# Reshaping a minibinder for a bacterial TPR protein

Our target was a bacterial TPR repeat-containing protein.

Target sequence: MAISYQFLGNTHSNLGNLQQALAFFEQFNELEKELYADFPQNVVFKNGLAVSYERLGQTHRDLGNLPQALTFFEDETKLFEELYADYPQNVSFKNSLALSYQWLGWFHEEKLQNQEKAQECYRASQALLIELVESFPAYVEFKKNLEWVNERLGSGAA

Starting minibinder: MSKKEKKVKKLKKKYGKKLKKLIKKYSKKFEKAAGDPEKFIEVAQSFKLALNAFSSQLSFDLFFIKIS

In silico complex, binder last:
Amino acid sequence: MAISYQFLGNTHSNLGNLQQALAFFEQFNELEKELYADFPQNVVFKNGLAVSYERLGQTHRDLGNLPQALTFFEDETKLFEELYADYPQNVSFKNSLALSYQWLGWFHEEKLQNQEKAQECYRASQALLIELVESFPAYVEFKKNLEWVNERLGSGAA
Amino acid sequence: MSKKEKKVKKLKKKYGKKLKKLIKKYSKKFEKAAGDPEKFIEVAQSFKLALNAFSSQLSFDLFFIKIS
Repeated sequence: MAISYQFLGNTHSNLGNLQQALAFFEQFNELEKELYADFPQNVVFKNGLAVSYERLGQTHRDLGNLPQALTFFEDETKLFEELYADYPQNVSFKNSLALSYQWLGWFHEEKLQNQEKAQECYRASQALLIELVESFPAYVEFKKNLEWVNERLGSGAA
Repeated sequence: MSKKEKKVKKLKKKYGKKLKKLIKKYSKKFEKAAGDPEKFIEVAQSFKLALNAFSSQLSFDLFFIKIS
């Protein structure tokens, strides 16, 4: 089950067993790829594939595999861009896209020292988060994420 | 206990409560769908989306504490 591989990967990652986490996240990714290939209109499998790319990006980043991490973060963002474009009223997809830009932006800034790309990602996330906060002012997670993105944009503006 | 360890402990408690509420919500939805295979599949798919959203936000919040 894809959920089982995701859980095992998360557990090993939290324990610092990055190679074991990677192995489980690869199994998670392979299963989601098969499901999405078999059912390309199923948004749940597309979403799961995007999340598997998020985990692979994070794990490769922590292992120091920078080209692979970049590819996976880009793959994640592309899938959430497609999901949001197809379902613009889905709050969860909008927030997931905003989060994916946060991951990609931070990676560009801190691991690749590409301030221009980082700022582009943070501005894209900021635009989505402003809309989320306006639509749902009681959801503290949206405000917290927006504050984080604003801080990254402010520190880069100097 | 360090300040970061206190923040992680509070965060895990917060997300533990959120997870319990999410499971309770979907347990009720699964019960209502028990006699309808199409509805049951819809609930299961919705649950997977909710778990993925939960997991991604938790992962980011933990990472934010780590790099703060």

Every structure and binding effect here was inferred by computation, and none was measured.

## 1. L49->M + S55->Y

We began on the binder's second helix, where L49 rested against the target's V44 and N47, and S55 hydrogen-bonded to its R55. Modeling suggested that, upon L49->M + S55->Y, the binder lost a great deal of affinity.

The variant had no reliable pose, so we had no new contacts to read. A tyrosine may have been too bulky for the serine's place, though the methionine could also have contributed. The starting design remained our best so far, the incumbent.

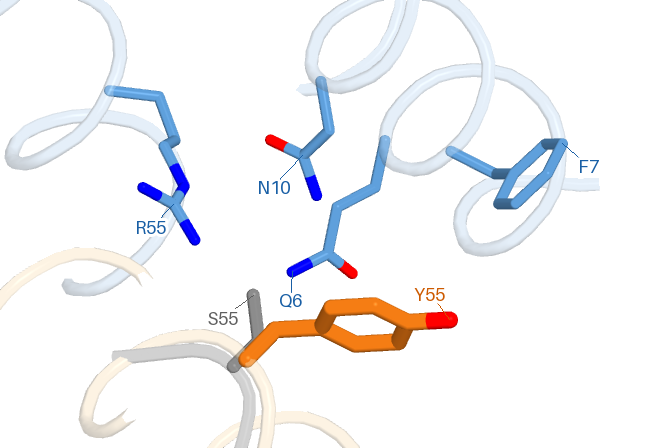
Binder S55->Y laid onto the earlier pose near target Q6, F7, N10 and R55, with the old side chain gray, the new one orange and target residues blue. Each close-up shows one of several predicted models, with close polar atoms joined by dashes; the text counts only contacts that most of the models share.

## 2. L49->D + S56->N

Here the leucine against target V44 and N47 became aspartate, while S56, which hydrogen-bonded to target E54, became asparagine. Predicted affinity after these swaps: sharply reduced.

No trustworthy structure emerged, and we kept the incumbent. Putting a carboxylate against a valine takes water away from the charge and offers little in return, which made the aspartate a plausible suspect.

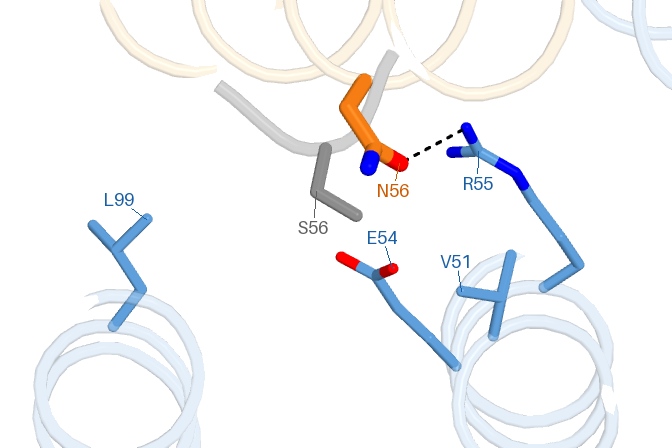
Binder S56->N beside target V51, E54, R55 and L99.

## 3. Q45->E + N52->I

Binder Q45 lay against target V44, while N52 hydrogen-bonded to target N47 and touched V51. For Q45->E + N52->I, the model's answer was severely impaired binding.

The variant could not be placed with confidence and was dropped. Isoleucine cannot make asparagine's side-chain hydrogen bond, and glutamate brought charge to a nonpolar contact, so either might have been responsible.

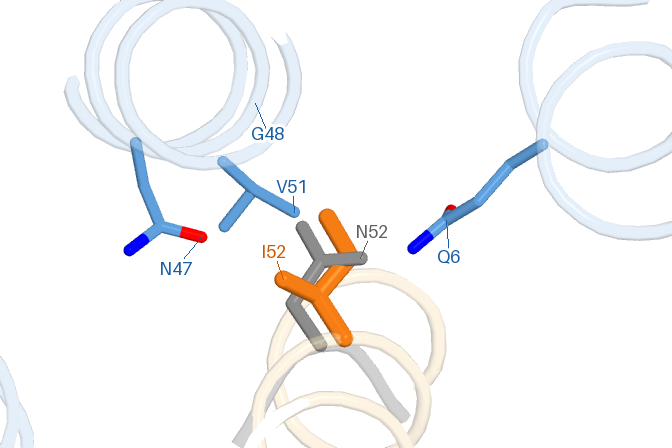
Binder N52->I laid onto the earlier pose, with target Q6, N47, G48 and V51.

## 4. K48->F + F60->L

Binder K48 formed a salt bridge with target E32 and leaned on V44. Farther along, F60 sat among the target's L99, Q102, W103 and W148. Introduced into the incumbent, K48->F + F60->L produced a predicted loss in binding.

The pose was uncertain, and neither swap was kept. Giving up a charge pair while shrinking a well-packed side chain could have accounted for the loss, but we could not separate the two.

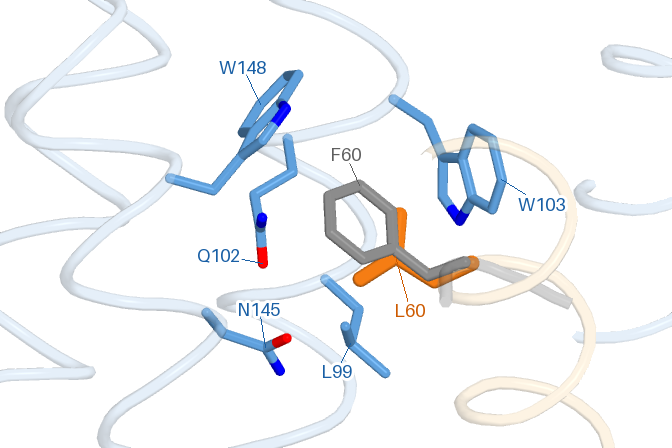
Binder F60->L among target L99, Q102, W103, N145 and W148.

## 5. F63->M + I67->A

Near the binder's C-terminus, F63 nestled against the target's R61, W103 and W106, and I67 also touched W106. Applied to the incumbent, F63->M + I67->A was computed to strongly disfavor binding.

With no dependable pose, we could only infer that the tryptophans were better served by an aromatic ring and a branched hydrocarbon than by a flexible chain and a methyl group. The incumbent stayed.

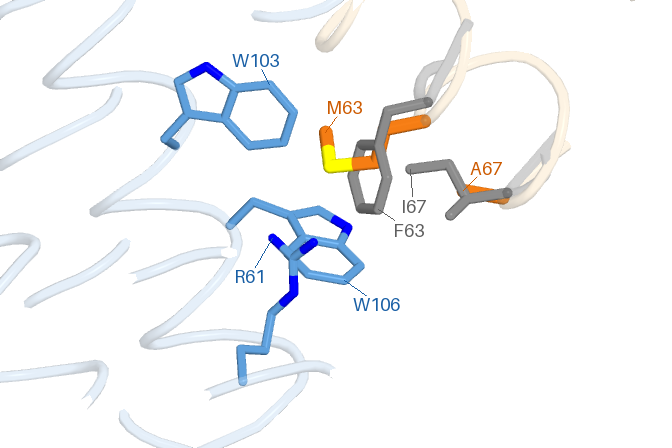
Binder F63->M + I67->A with target R61, W103 and W106.

## 6. K48->Y + Q57->T

This variant put tyrosine in place of K48, the partner of target E32 and V44. It also shortened Q57, which touched target E141 and hydrogen-bonded to N145. Modeling suggested that the binder retained roughly its affinity.

Y48 hydrogen-bonded to target E32 and lay against I3 and V44, whereas T57 only grazed target N95 and L99. Elsewhere, binder N52 and S55 gained hydrogen bonds to target Q6 and N10, respectively, and F60 lost contact with target W148. Gains and losses may have canceled, and we kept the starting design.

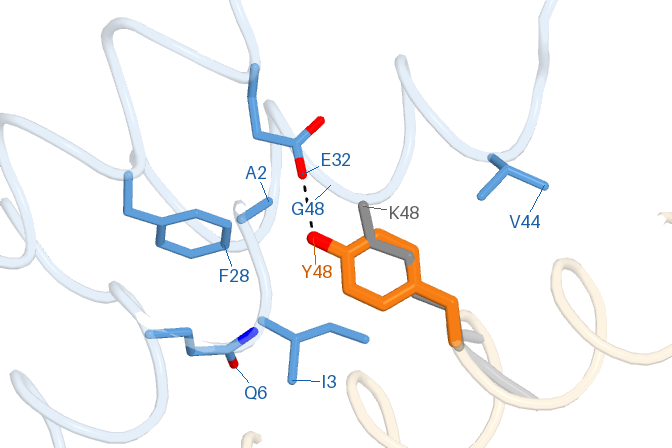
Binder K48->Y with target residues including I3, Q6, E32 and V44.

## 7. S55->E + F64->K

What about adding a charge of each sign? Binder S55 hydrogen-bonded to target R55, and F64 rested on target W148. Predicted affinity after S55->E + F64->K: greatly improved.

E55 formed a salt bridge with target R55 and hydrogen bonds to Q6 and N10, while K64 still lay against target W148. Binder K48 and N52 also gained hydrogen bonds to target Q6, and Q57 to target N95, although D61 lost its salt bridge to target K144.

Pairing an acid with the arginine was an attractive explanation, but the lysine arrived with it and might have shared the credit. This variant became the incumbent.

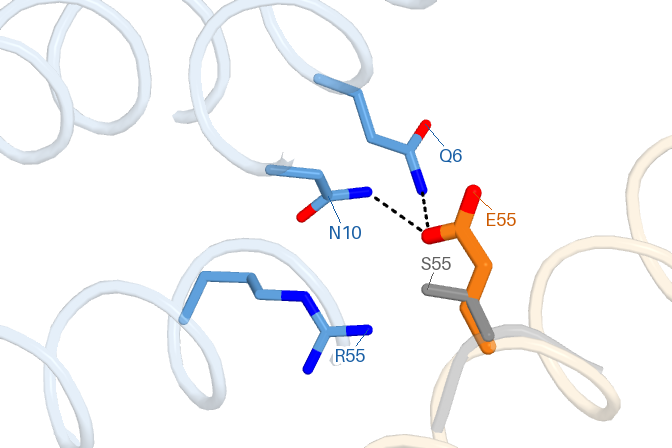
Binder S55->E with target Q6, N10 and R55.

## 8. N52->Y + F60->M

Binder N52 now hydrogen-bonded to target Q6 and N47 and touched V51, while F60 still met target L99, Q102, W103 and W148. Introduced into the incumbent, N52->Y + F60->M produced a gain in predicted binding.

Y52 lay across the target's N47, G48 and V51 and hydrogen-bonded to E32. Glycine has no side chain, so G48 probably left room for the ring. M60 kept the phenylalanine's partners except W148. Binder K64 gained a hydrogen bond to target Q102, while K48 and S56 lost theirs to target Q6 and E54.

Tyrosine's mix of packing and hydrogen bonding, which the earlier isoleucine could not offer, may have helped, as may methionine's flexibility. Both swaps were carried forward.

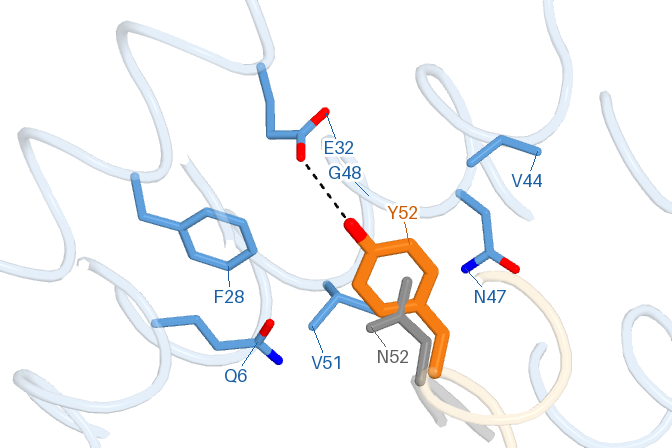
Binder N52->Y with target residues including E32, N47, G48 and V51.

## 9. Q57->E + F63->A

Binder Q57 hydrogen-bonded to target N95 and N145 and touched L99, and F63 covered target R61, W103 and W106. Model output for Q57->E + F63->A: heavily impaired binding.

There was no convincing pose to inspect. Alanine removed the ring from the tryptophan surface, and glutamate replaced a hydrogen-bond donor with a negative charge near target E141. Either could have been costly, and the incumbent stood.

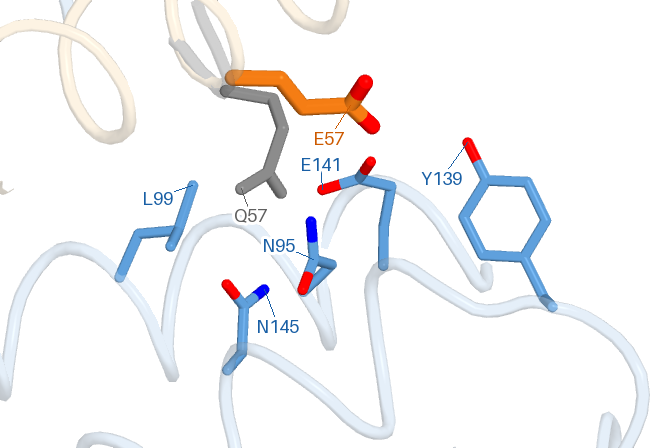
Binder Q57->E laid onto the earlier pose, with target N95, L99, Y139, E141 and N145.

## 10. E55->S + S59->D

These swaps moved an acid one turn along the binder's helix. E55 had paired with target R55 and hydrogen-bonded to Q6 and N10, while S59 hydrogen-bonded to target Q58. Applied to the incumbent, the pair was predicted to be about binding-neutral.

S55 made only glancing contact with target Q6 and R55, but D59 took over the salt bridge to R55, despite sitting near the like-charged target E54. This suggested that the arginine could be served from either position. We stayed with E55 and S59.

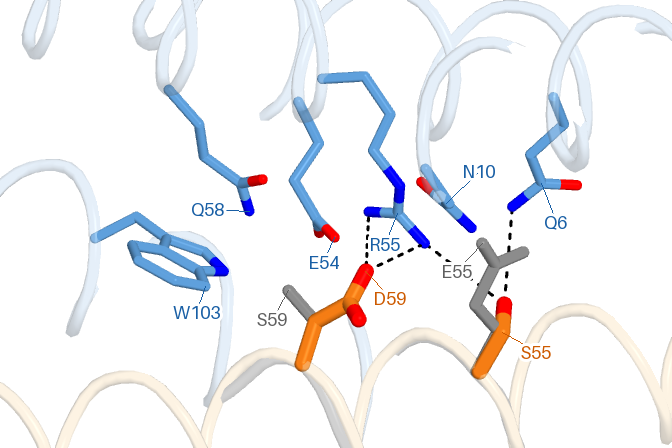
Binder E55->S + S59->D with target Q6, N10, E54, R55, Q58 and W103.

## 11. K14->Y + S56->A

On the binder's first helix, K14 formed a salt bridge with target E141 but also lay near the positive K144. On the second, S56 merely brushed target V51, E54 and L99. Modeling suggested that, upon K14->Y + S56->A, the binder gained affinity.

Y14 both rested against target E141 and hydrogen-bonded to it, while A56 lightly touched target S96 and L99. Binder D61 also no longer sat close to the like charge of target E141. Less repulsion may have helped, as may removing a hydroxyl that had lost its target partner. This became the incumbent.

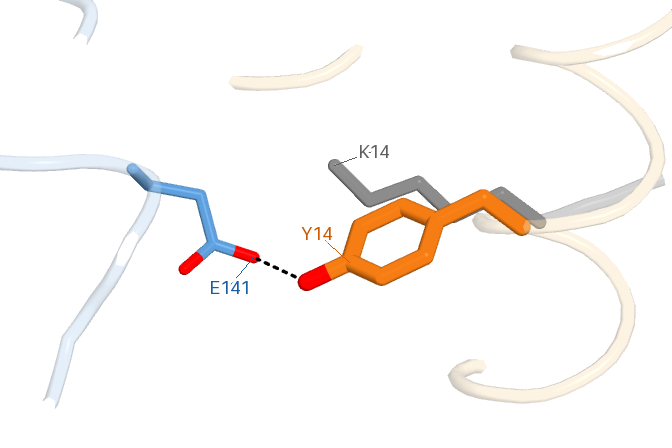
Binder K14->Y beside target E141.

## 12. L11->M + K18->R

Both swaps fell on the binder's first helix, where L11 had no lasting target contact and K18 formed a salt bridge with target E141. Predicted affinity after L11->M + K18->R: reduced.

R18 kept the salt bridge, and M11 likewise made no consistent contact, so the contacts did not explain the loss. We kept neither swap.

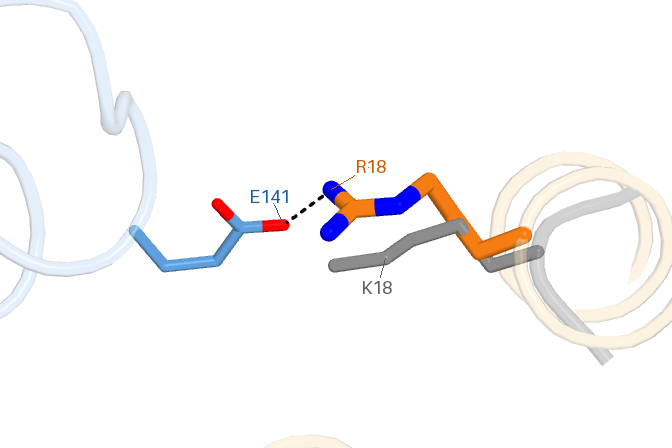
Binder K18->R beside target E141.

## 13. E55->S + S59->P

In this incumbent, E55 paired with target R55 and hydrogen-bonded to Q6, while S59 hydrogen-bonded to the same arginine. For E55->S + S59->P, the model returned impaired binding.

S55 made a backbone hydrogen bond to target R55, and P59 only skimmed target E54, R55, Q58 and W103. Compare variant 10, which also had S55 but supplied a replacement acid. Here the salt bridge was simply gone, a likely cost, although proline may also have strained the helix. The incumbent remained.

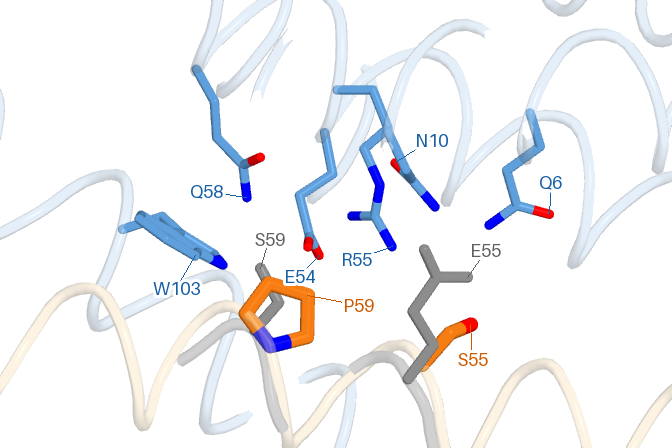
Binder E55->S + S59->P with target Q6, N10, E54, R55, Q58 and W103.

## 14. A53->I + M60->E

Binder A53 just reached target S92, and M60 lay against target L99, Q102 and W103. Introduced into the incumbent, A53->I + M60->E produced a large computed loss in binding.

The variant lacked a reliable pose and was set aside. Glutamate probably suited the leucine and tryptophan surface poorly, and isoleucine may have needed more room than the alanine's site offered.

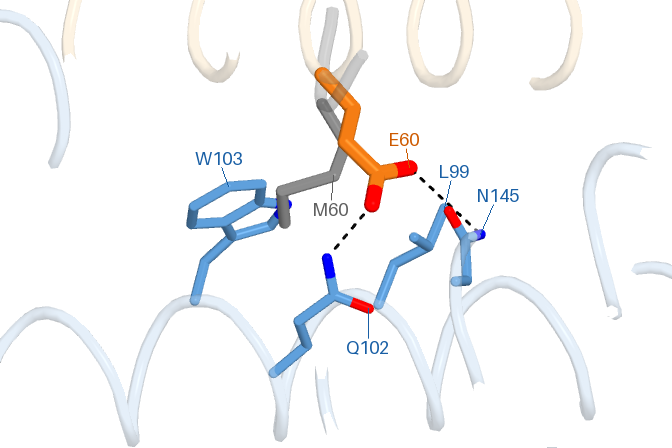
Binder M60->E with target L99, Q102, W103 and N145.

## 15. D61->Q + I67->H

Binder D61 made only slight contact with target K144 and N145, while I67 leaned on target W106. Applied to the incumbent, D61->Q + I67->H was predicted to disfavor binding strongly.

Its placement was uncertain, and the incumbent held. Histidine is more polar than isoleucine and may have matched the tryptophan less well. Both variants that replaced I67 fared badly, though each carried another swap.

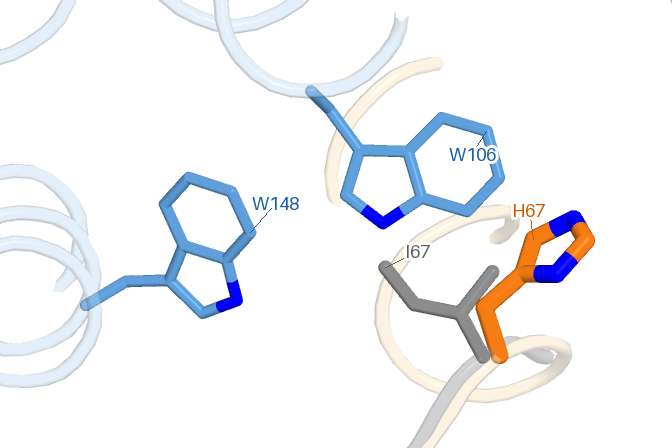
Binder I67->H laid onto the earlier pose, with target W106 and W148.

## 16. A56->F + D61->N

Both of these binder residues touched the target only lightly, A56 at S96 and L99, and D61 at K144 and N145. Modeling suggested that, upon A56->F + D61->N, the binder lost much of its affinity.

No credible pose resulted, and neither swap was kept. Phenylalanine may have overfilled a narrow gap between the proteins. Yet both variants that removed D61 did poorly, so we could not dismiss a role for its charge.

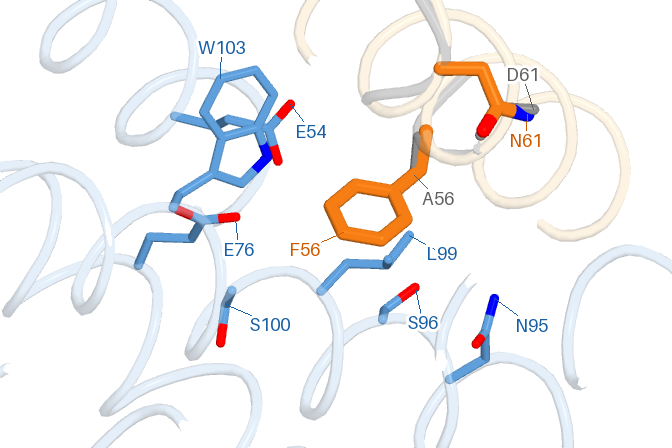
Binder A56->F + D61->N laid onto the earlier pose, with target residues including E54, S96, L99 and W103.

## The resulting design

The overall best was variant 11, which carried K14->Y + N52->Y + S55->E + S56->A + F60->M + F64->K. Its interface was modeled with confidence, and its predicted binding was far better than that of the starting design.

Final sequence: MSKKEKKVKKLKKYYGKKLKKLIKKYSKKFEKAAGDPEKFIEVAQSFKLALYAFEAQLSMDLFKIKIS

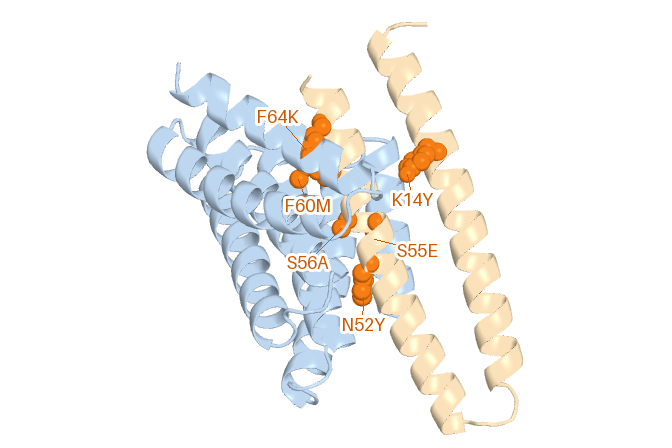
The whole final complex, with the target pale blue, the binder pale orange and side chains that differ from the start as orange spheres.

## What this target wanted

Because swaps always came in pairs, the lessons for single positions were inferences. The predictions favored a binder whose second helix carried most of the interface. At one end, Q45, K48 and the nonpolar L49 gathered around target V44, and a tyrosine at 52 lay over target G48 and reached E32. In the middle, they favored an acid facing target R55, from position 55 or 59, a small residue at 56, and a neutral amide at 57 for target N95 and N145.

At the other end, they favored nonpolar cover for target L99, W103 and W106, with methionine at 60, an aromatic ring at 63 and isoleucine at 67. A lysine at 64 could lie along target W148 while hydrogen-bonding to Q102. From the first helix, Y14 and K18 engaged target E141.

The predictions went against variants that put acids at the binder's packing positions 45, 49 and 60, added bulky side chains at 53, 55 or 56, placed proline at 59, or replaced D61, F63 or I67. Overall, they favored keeping the target's nonpolar patches covered and giving its charged residues complementary partners.